Interviewer: The target is a Uma2 family endonuclease from Planctomycetota.
Target sequence: MSTRTMMTLEEFESVCERLGPCELVRGEVIELSPGGLEHSRITVNVAVVLSNWATETGLGRVLSGEAGIRVEADPPTVRGADAAYLSYQRWPKGRELIGFTTVVPELVVEILGKGQGWREMVEKCGEYLRMGVLRVWVIDPDTRRVHVFRPDAEPAAISETGQLCDEVVLPGFSCAVARLFED
Starting minibinder sequence: MDRAQELAEELIEEFGDEFEEDLDEIASDSELWDRYVELVREYYEELDLDEDEAGEVVHYVAMIMQRRRRR

Structure prediction before any mutation:
């Protein structure tokens, strides 16, 4: 059953664990479909490659599991990111990550699915880039490509035969795009 | 896709003024979105784009124009 429930951020934080997967969008609770199994596998793959790199370099940590990113304060908007990289420069190591405290990851990763297509992604990408995210990766399982959106250059797509790398945001990181789709 | 970026840039040259008027609403207004998806499919009729492929192009249009607006 689809319902239009308006909430403050505080109300959302108090009930979100009971609501199932959802986002807060301009004060409205929007229910999300459960992710499919392929979406879940790709999410784990991308989180692992990023986390291995983050651990090896010591530069930051990776968030996943529909990490709640507060993209707008008024009206309150919280998006559930599939993965995100947040450097220790932007949020010190050991500092508490409580609730939906506003953090600005350098990278947000979104994976397309049956309930999340290009229309839904326009608003999310815009929100992330406006709040100060430096890279948004949109992973498309149907075409096996990664689309990279950034505030300082035109978007680009990297094919299955290509490499993901970014010496500005992820120094020393490199990953074959095909690796993200491996079983 | 390289193709999505190329198609989006051509659409911006041809329909940029119309896109600019709708840029702030296109994500939240599904009827407006559907009209731009259909515009892309009609303009590139020879490519036989499905709704998802055309939606990708519309997304690229929006991202490119949003970035250029900030400059």
């Amino acid at each position: 059953m689809s319902t239009r429930t308006m909430m403050t951020l505080e109300e959302f934080e108090s009930v979100c664990e009971r609501l199932g997967p959802c986002e807060l969008v301009r004060g409205e609770v929007i229910e999300l479909s459960p992710g499919g199994l392929e979406h879940s596998r790709i999410t784990v793959n991308v989180a692992v490659v990023l986390s291995n790199w983050a651990t090896e370099t010591g530069l930051g940590r990776v968030l996943s599991g529909e990490a709640g990113i507060r993209v707008e304060a008024d009206p309150p908007t919280v998006r559930g990111a599939d993965a995100a990289y947040l450097s220790y420069q932007r949020w010190p190591k050991g500092r508490e990550l409580i609730g939906f405290t506003t953090v600005v990851p350098e990278l947000v990763v979104e994976i397309l699915g049956k309930g999340q297509g290009w229309r839904e992604m326009v608003e999310k990408c815009g929100e992330y880039l406006r709040m100060g995210v430096l890279r948004v990766w949109v992973i498309d399982p149907d075409t096996r490509r990664v689309h990279v959106f950034r505030p300082d250059a035109e978007p680009a797509a990297i094919s299955e035969t290509g490499q993901l790398c970014d010496e500005v945001v992820l120094p020393g990181f490199s990953c074959a795009v095909a690796r993200l789709f491996e079983d | 896709m390289d193709r999505a970026q190329e198609l989006a840039e051509e659409l911006i040259e041809e329909f940029g003024d119309e896109f600019e008027e709708d840029l702030d609403e296109i994500a939240s207004d599904s009827e407006l979105w559907d009209r731009y998806v259909e515009l892309v499919r009609e303009y590139y009729e020879e490519l036989d784009l499905d709704e998802d492929e055309a939606g990708e192009v519309v997304h690229y249009v929006a991202m490119i124009m949003q970035r250029r607006r900030r400059r």
The structures and binding effects discussed here are all computed estimates, and only experiments could confirm them.

Interviewer: The first mutation is Ala62 to Val, in the binder's helix 3. Does it make this binder a better binder?

Designer: Yes, it is predicted to bind better, so Val62 goes into the current lead. Ala62 only grazes the target's Val122, while Val62 packs against it. The likely reason is that a larger nonpolar side chain covers more of a nonpolar neighbour. The binder's Asp2 also comes to rest on the target's Ala157.

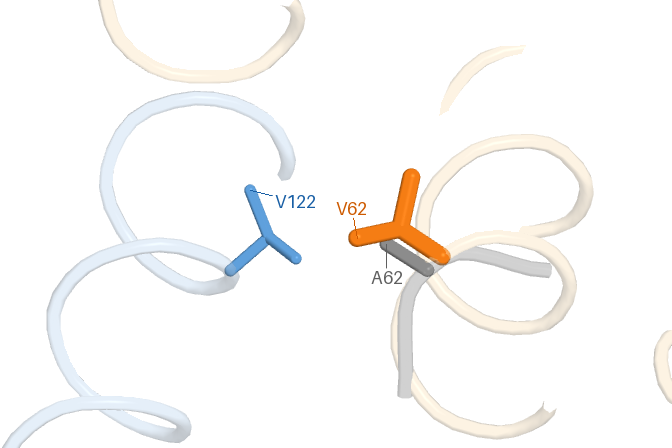
Ala62 to Val beside the target's Val122, with the old side chain in gray, the new one in orange and the target's residues in blue. Dashes in these pictures mark polar contacts in a single prediction; the discussion ignores those that don't recur across predictions.

Interviewer: Now Asp29 to Tyr, in the loop after the binder's helix 1. Would it make the binder better?

Designer: Probably not; the mutant is predicted to be far worse, and Asp29 stays. In the current lead, Asp29 sits at the edge of the site, just reaching the target's Arg119. With Tyr29 the model finds no placement reliable enough to read contacts from, so the contacts can't explain the drop.

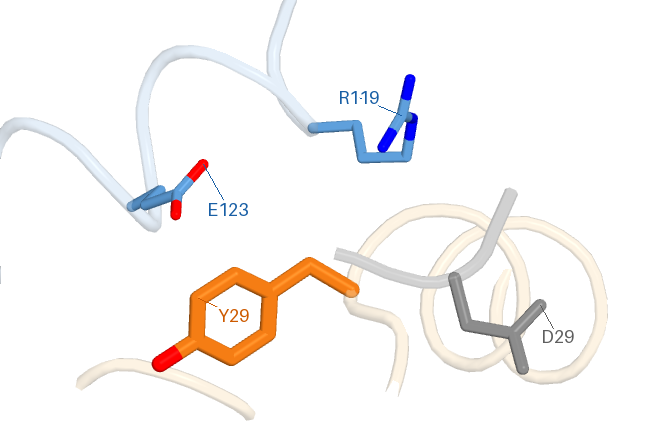
Asp29 to Tyr, with the mutant laid onto the earlier design's pose, near the target's Arg119 and Glu123.

Interviewer: The next mutant combines Glu9 to Gln, in helix 1, with Arg68 to Tyr, in helix 3. Explain what the pair does to binding.

Designer: It leaves predicted binding about the same, so neither mutation is kept. Both positions face the target's Glu154. Glu9 puts a like charge near it, whereas Gln9 hydrogen-bonds to it. Arg68 forms a salt bridge with that same glutamate, and Tyr68 has only a hydrogen bond. The binder's Gln5 adds another. Perhaps the relief at position 9 offsets the lost salt bridge, but the pair can't be separated.

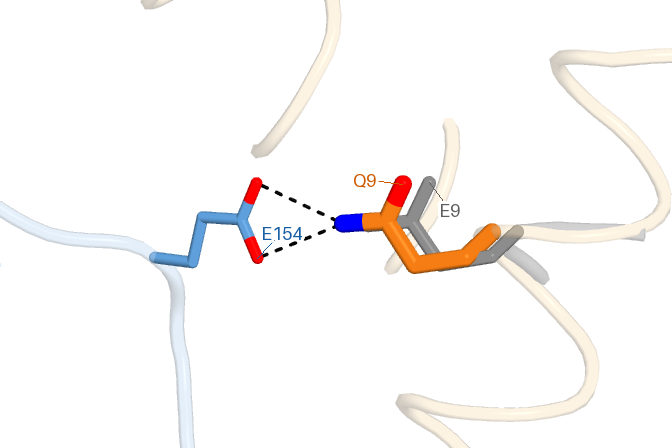
Glu9 to Gln, facing the target's Glu154.

Interviewer: Staying in helix 3, consider Arg67 to Glu together with Arg68 to Gln. Is this mutant an upgrade?

Designer: No, it's a predicted downgrade, and both arginines stay. Arg67 packs on the target's Pro151, Ala153 and Glu154, hydrogen-bonds to the backbone of Ala153 and forms a salt bridge with Glu154. Glu67 merely packs on the target's Asp152. Arg68 loses its own salt bridge with Glu154, and Gln68 finds no steady partner. Removing two positive charges beside an acidic patch, and adding a negative one, plausibly hurts. How much each mutation contributes is unknown.

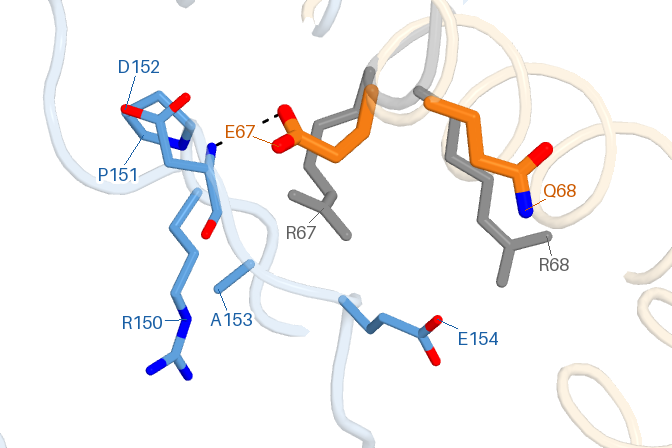
Arg67 to Glu and Arg68 to Gln, near the target's Arg150, Pro151, Asp152, Ala153 and Glu154.

Interviewer: Could you advise me whether Ser28 to Trp, at the end of helix 1, plus His59 to Tyr, in helix 3, weakens or strengthens the grip on the target?

Designer: Weakens it, by a large margin in the prediction, so the current lead is unchanged. Trp28 gains packing on the target's Arg26. Tyr59 still touches Trp118, Met121, Val122 and Phe149 on the target, but lacks histidine's hydrogen bond to the backbone of Val122. Nearby, the binder's Ala27 loses the target's Glu123, and its Tyr60 loses Phe149. Those losses suggest that the bulkier side chains disturb the fit, though which one matters more is unclear.

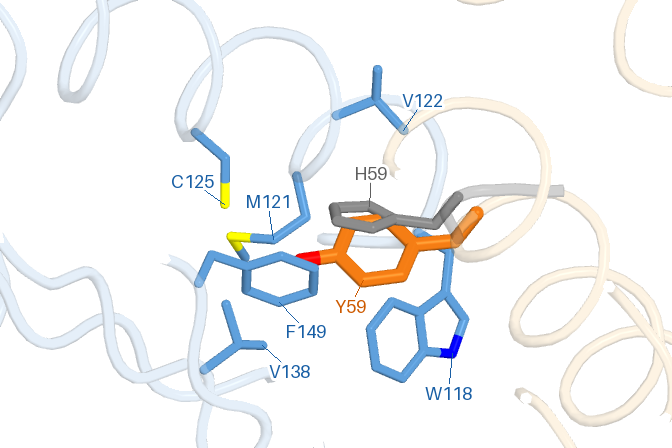
His59 to Tyr among the target's Trp118, Met121, Val122, Cys125, Val138 and Phe149.

Interviewer: Next come Tyr60 to Phe and Met63 to Leu, both in helix 3. Does this pair make the binder a better binder?

Designer: No, a far worse one by prediction, and neither is kept. Phe60 loses tyrosine's hydrogen bond to the target's His147 and its packing on Phe149, but still covers His147 and Pro155. Leu63 touches the same target residues as Met63: Val122, Cys125 and Phe149. The binder's Glu56 even picks up a hydrogen bond to His147. These modest changes don't fully account for so large a drop.

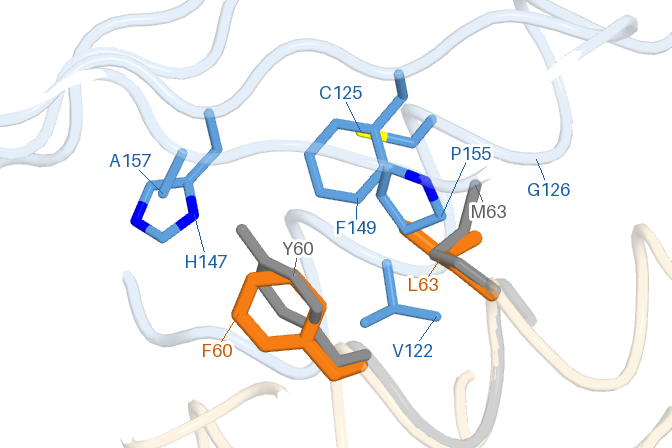
Tyr60 to Phe and Met63 to Leu, near the target's Val122, Cys125, His147, Phe149 and Pro155.

Interviewer: What about Gly55 to Phe, also in helix 3? Would it make the binder better?

Designer: Probably not; it looks far worse in the prediction, and Gly55 remains. Gly55 only skims the target's Trp118, while Phe55 packs on it. That extra aromatic contact doesn't pay off, perhaps because the site has little room for a large side chain here.

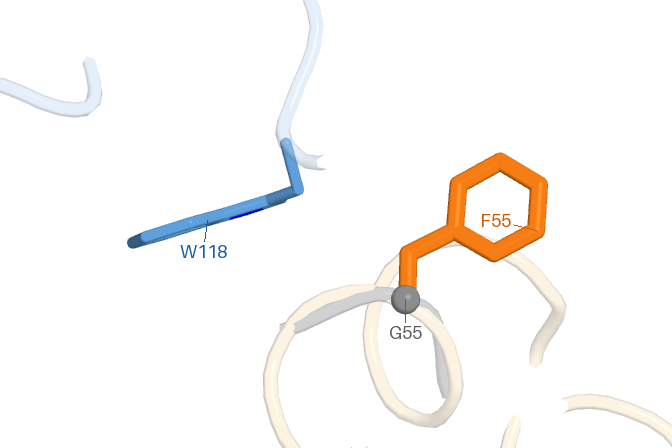
Gly55 to Phe beside the target's Trp118.

Interviewer: And Gly55 to Ile, a smaller side chain without a ring? Explain what that does to binding.

Designer: It impairs predicted binding badly too, so glycine stays. The model gives no trustworthy placement for this mutant, which leaves no new contacts to interpret. Crowding next to the target's Trp118 would fit both replacements, but it remains an inference.

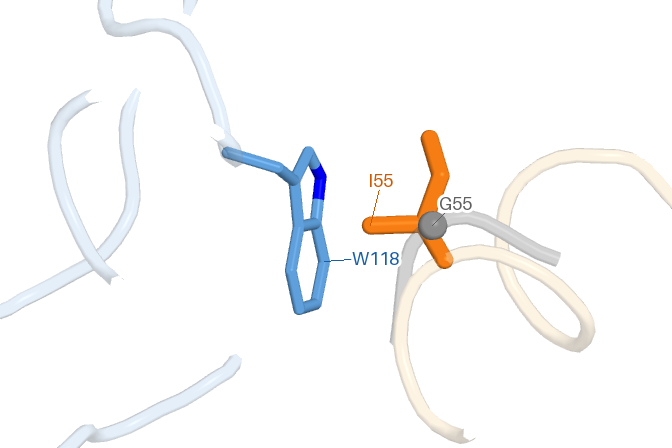
Gly55 to Ile beside the target's Trp118.

Interviewer: Now Gln5 to Glu, in helix 1, with Met63 to Ile, in helix 3. Is that an upgrade?

Designer: No, it's a steep downgrade in the prediction, and both original residues stay. Gln5 lies near the target's Glu154 and Pro155, so Glu5 brings a second negative charge close to Glu154. Ile63 keeps the target's Cys125 and Phe149 but loses Val122. Charge repulsion and thinner nonpolar packing could both contribute, and the pair doesn't show which dominates.

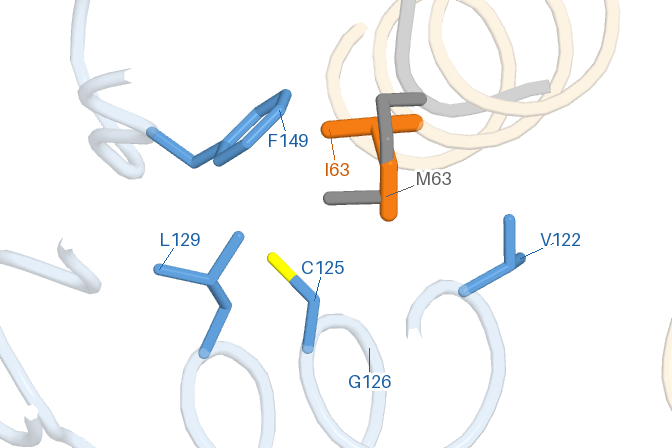
Met63 to Ile near the target's Val122, Cys125, Gly126, Leu129 and Phe149.

Interviewer: The next mutant takes Val62 back to Ala and changes Arg67 to Gln. Does it weaken or strengthen the grip?

Designer: Weakens it, according to the prediction, so Val62 and Arg67 stay. Ala62 again hardly reaches the target's Val122, which matches the benefit predicted for valine there. Gln67 touches the target's Asp152 and Ala153 but loses Pro151, the hydrogen bond to the backbone of Ala153 and the salt bridge with Glu154. The lost nonpolar cover at position 62 probably contributes, but the share due to Gln67 is unresolved.

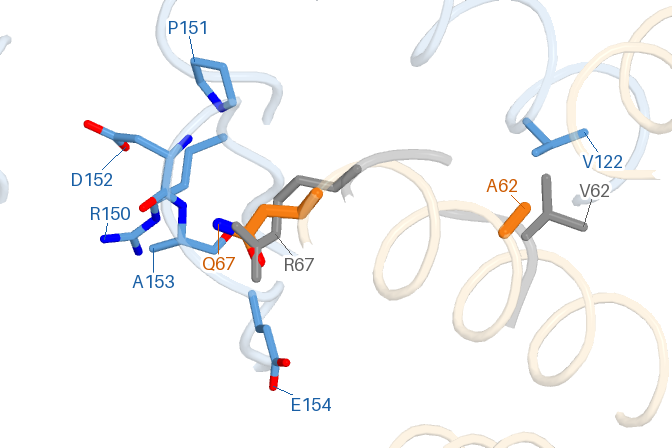
Val62 to Ala and Arg67 to Gln, near the target's Val122, Pro151, Asp152, Ala153 and Glu154.

Interviewer: Back to position 59, with His59 to Leu on its own. Does it make this a better binder?

Designer: Yes, a better one by prediction, and Leu59 joins the current lead. It still packs on the target's Trp118, Met121, Val122 and Phe149, though histidine's hydrogen bond to the backbone of Val122 is gone. A nonpolar side chain probably suits these largely nonpolar neighbours better. The backbone of the binder's Asp52 also gains a hydrogen bond to Trp118.

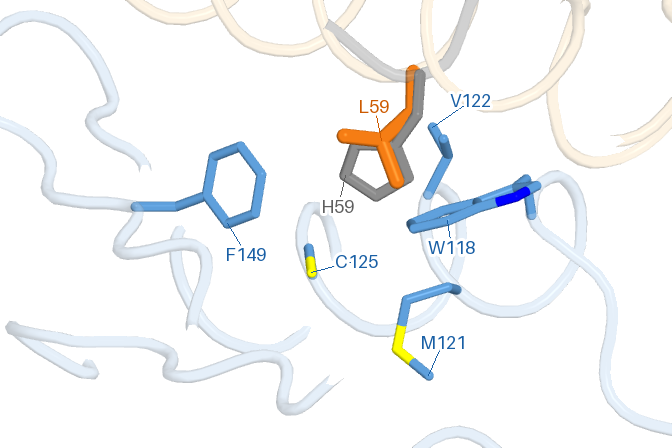
His59 to Leu among the target's Trp118, Met121, Val122, Cys125 and Phe149.

Interviewer: Consider Ala27 to Glu, in helix 1, with Asp29 to Ala, in the loop after it. Would the pair make the binder better?

Designer: Probably not; it is predicted to be worse, and neither mutation is kept. Ala27 packs on the target's Val122 and Glu123, and its backbone hydrogen-bonds to Arg119. Glu27 loses all of that and sits near another negative charge, the target's Glu127. Ala29 has no steady contact. Repulsion at position 27 is a reasonable suspect, but Asp29 changes at the same time.

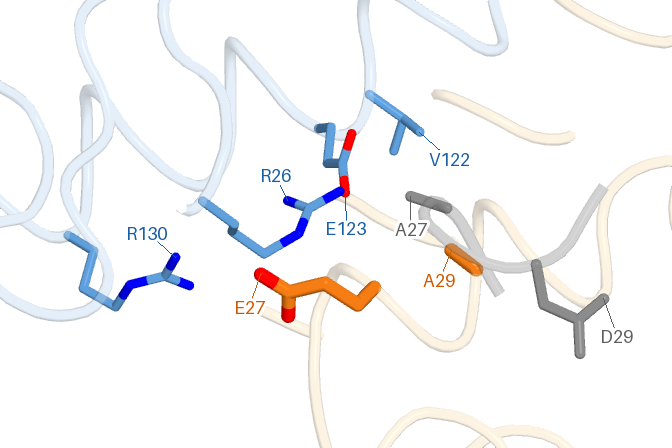
Ala27 to Glu and Asp29 to Ala, with the old binder laid onto the new pose, near the target's Arg26, Val122, Glu123 and Arg130.

Interviewer: Then Ala27 to Tyr alone. Explain what it does to binding.

Designer: It impairs predicted binding severely, so Ala27 stays. Tyr27 keeps the backbone hydrogen bond to the target's Arg119 and the packing on Glu123, but loses Val122. The large ring may be too bulky for this close-packed spot. A new hydrogen bond from the binder's Glu56 to the target's His147 doesn't make up for it.

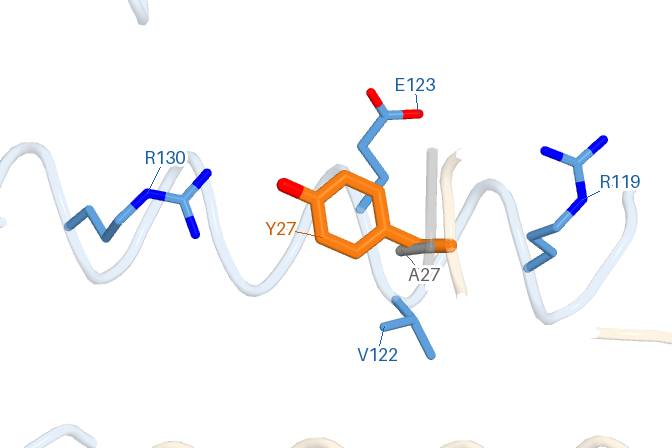
Ala27 to Tyr near the target's Arg119, Val122, Glu123 and Arg130.

Interviewer: In helix 3, take Gln66 to Leu with Arg67 to Ile. Is this an upgrade?

Designer: Yes, a predicted upgrade, and both mutations enter the current lead. Leu66, like Gln66, only brushes the target's Gly126. Ile67 gives up arginine's salt bridge with Glu154 and its contacts with Pro151 and Ala153, and packs on the target's Leu129 and Pro155 instead. Nonpolar packing there may outweigh the lost charge pairing, although the pair is not tested separately.

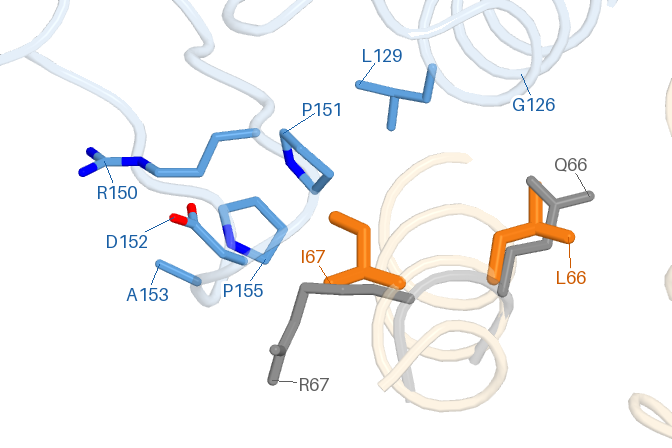
Gln66 to Leu and Arg67 to Ile, near the target's Gly126, Leu129, Pro151, Ala153 and Pro155.

Interviewer: Does Glu56 to Tyr, in helix 3, weaken or strengthen the grip?

Designer: Weakens it, in the prediction, so Glu56 stays. Glu56 packs on the target's Trp118 and forms a salt bridge with Arg145, despite a like charge nearby at Asp140. Tyr56 holds no steady contact with the target. Losing the charge pairing with Arg145 is the likeliest cause.

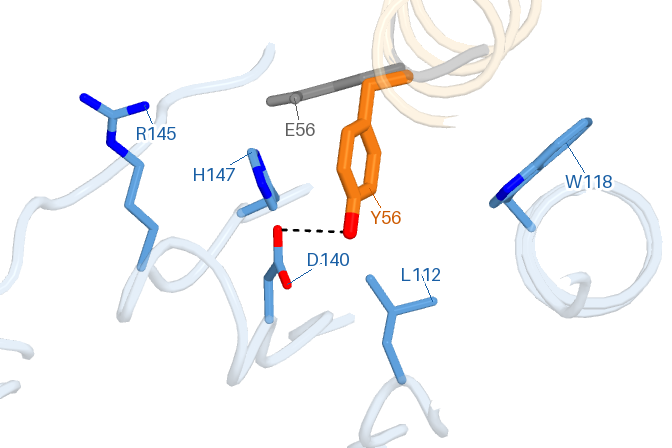
Glu56 to Tyr near the target's Leu112, Trp118, Asp140, Arg145 and His147.

Interviewer: Next is Ala27 to Ser in helix 1, with Leu59 to Met in helix 3. Does this pair make a better binder?

Designer: Yes, a better one by prediction, and both are carried forward. Ser27 keeps every contact of Ala27, including the backbone hydrogen bond to the target's Arg119. Met59 keeps Trp118, Val122 and Phe149, and exchanges Met121 for His147. The backbone hydrogen bond from Asp52 to Trp118 disappears. Methionine's long, flexible side chain may suit this surface, but the gain belongs to the pair.

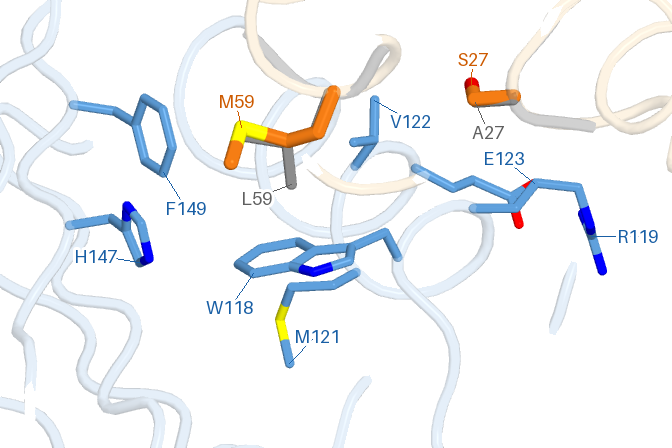
Ala27 to Ser and Leu59 to Met, near the target's Trp118, Arg119, Val122, His147 and Phe149.

Interviewer: Now Tyr60 to Met with Arg70 to Ile, both in helix 3. Would they make the binder better?

Designer: Probably not; predicted binding looks about the same, so neither is adopted. Met60 keeps the target's Pro155 but loses the packing on His147 and the hydrogen bond to it. Glu56 gains a hydrogen bond to His147, and Ile70 packs on Pro151. These gains may balance the losses.

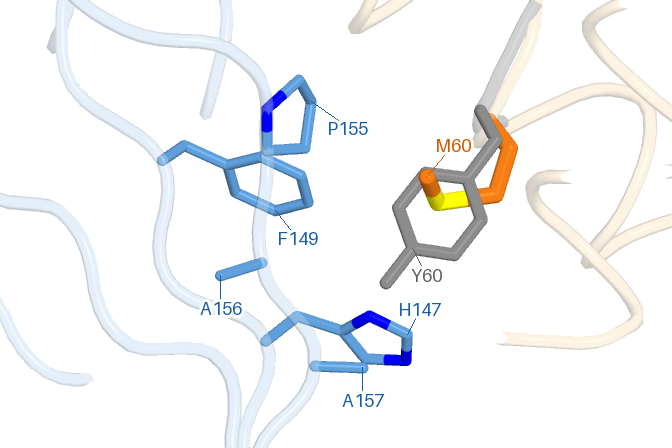
Tyr60 to Met near the target's His147, Phe149, Pro155, Ala156 and Ala157.

Interviewer: Which design ends up best overall?

Designer: The lead carrying Ala27 to Ser, His59 to Met, Ala62 to Val, Gln66 to Leu and Arg67 to Ile. It is predicted to bind far better than the starting design.
Final binder sequence: MDRAQELAEELIEEFGDEFEEDLDEISSDSELWDRYVELVREYYEELDLDEDEAGEVVMYVVMIMLIRRRR

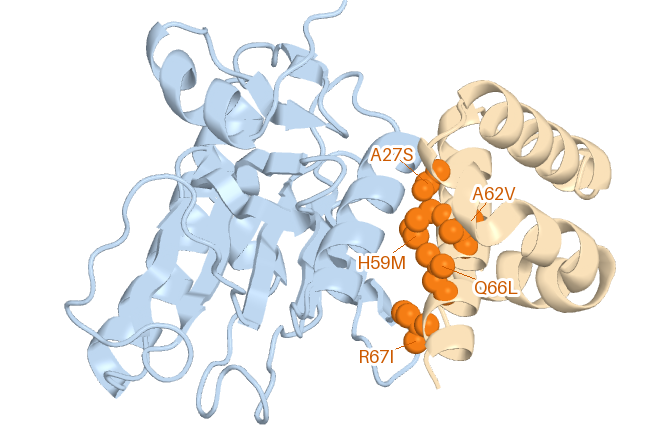
The whole final complex, with the target in pale blue, the binder in pale orange and the side chains that differ from the start as orange spheres.

Interviewer: So what does this target want from a binder?

Designer: The predictions favor a nonpolar core on helix 3. Val62 covers the target's Val122, and position 59 favors leucine or methionine over histidine beside Trp118 and Phe149. Met63 is worth keeping, since the mutants with leucine or isoleucine there do far worse, though each carries a second mutation. At position 67, isoleucine against Leu129 and Pro155 looks promising, but it is tested only alongside Leu66.

Around that core, charge and size matter. Glu56 suits the target's Arg145. Near Glu154, the predictions favor keeping Arg68 or a hydrogen-bonding side chain and avoiding added negative charge, though those mutations always come in pairs. Position 27 wants a small residue, alanine or serine, and position 55 wants glycine. Asp29 is best left alone: tyrosine there does far worse, for reasons the contacts don't reveal. Tyr60 remains open, because its replacement by methionine, together with Ile70, changes little.

Above all, a new contact is not automatically a gain: Phe55 packs on Trp118 and still does far worse in the prediction.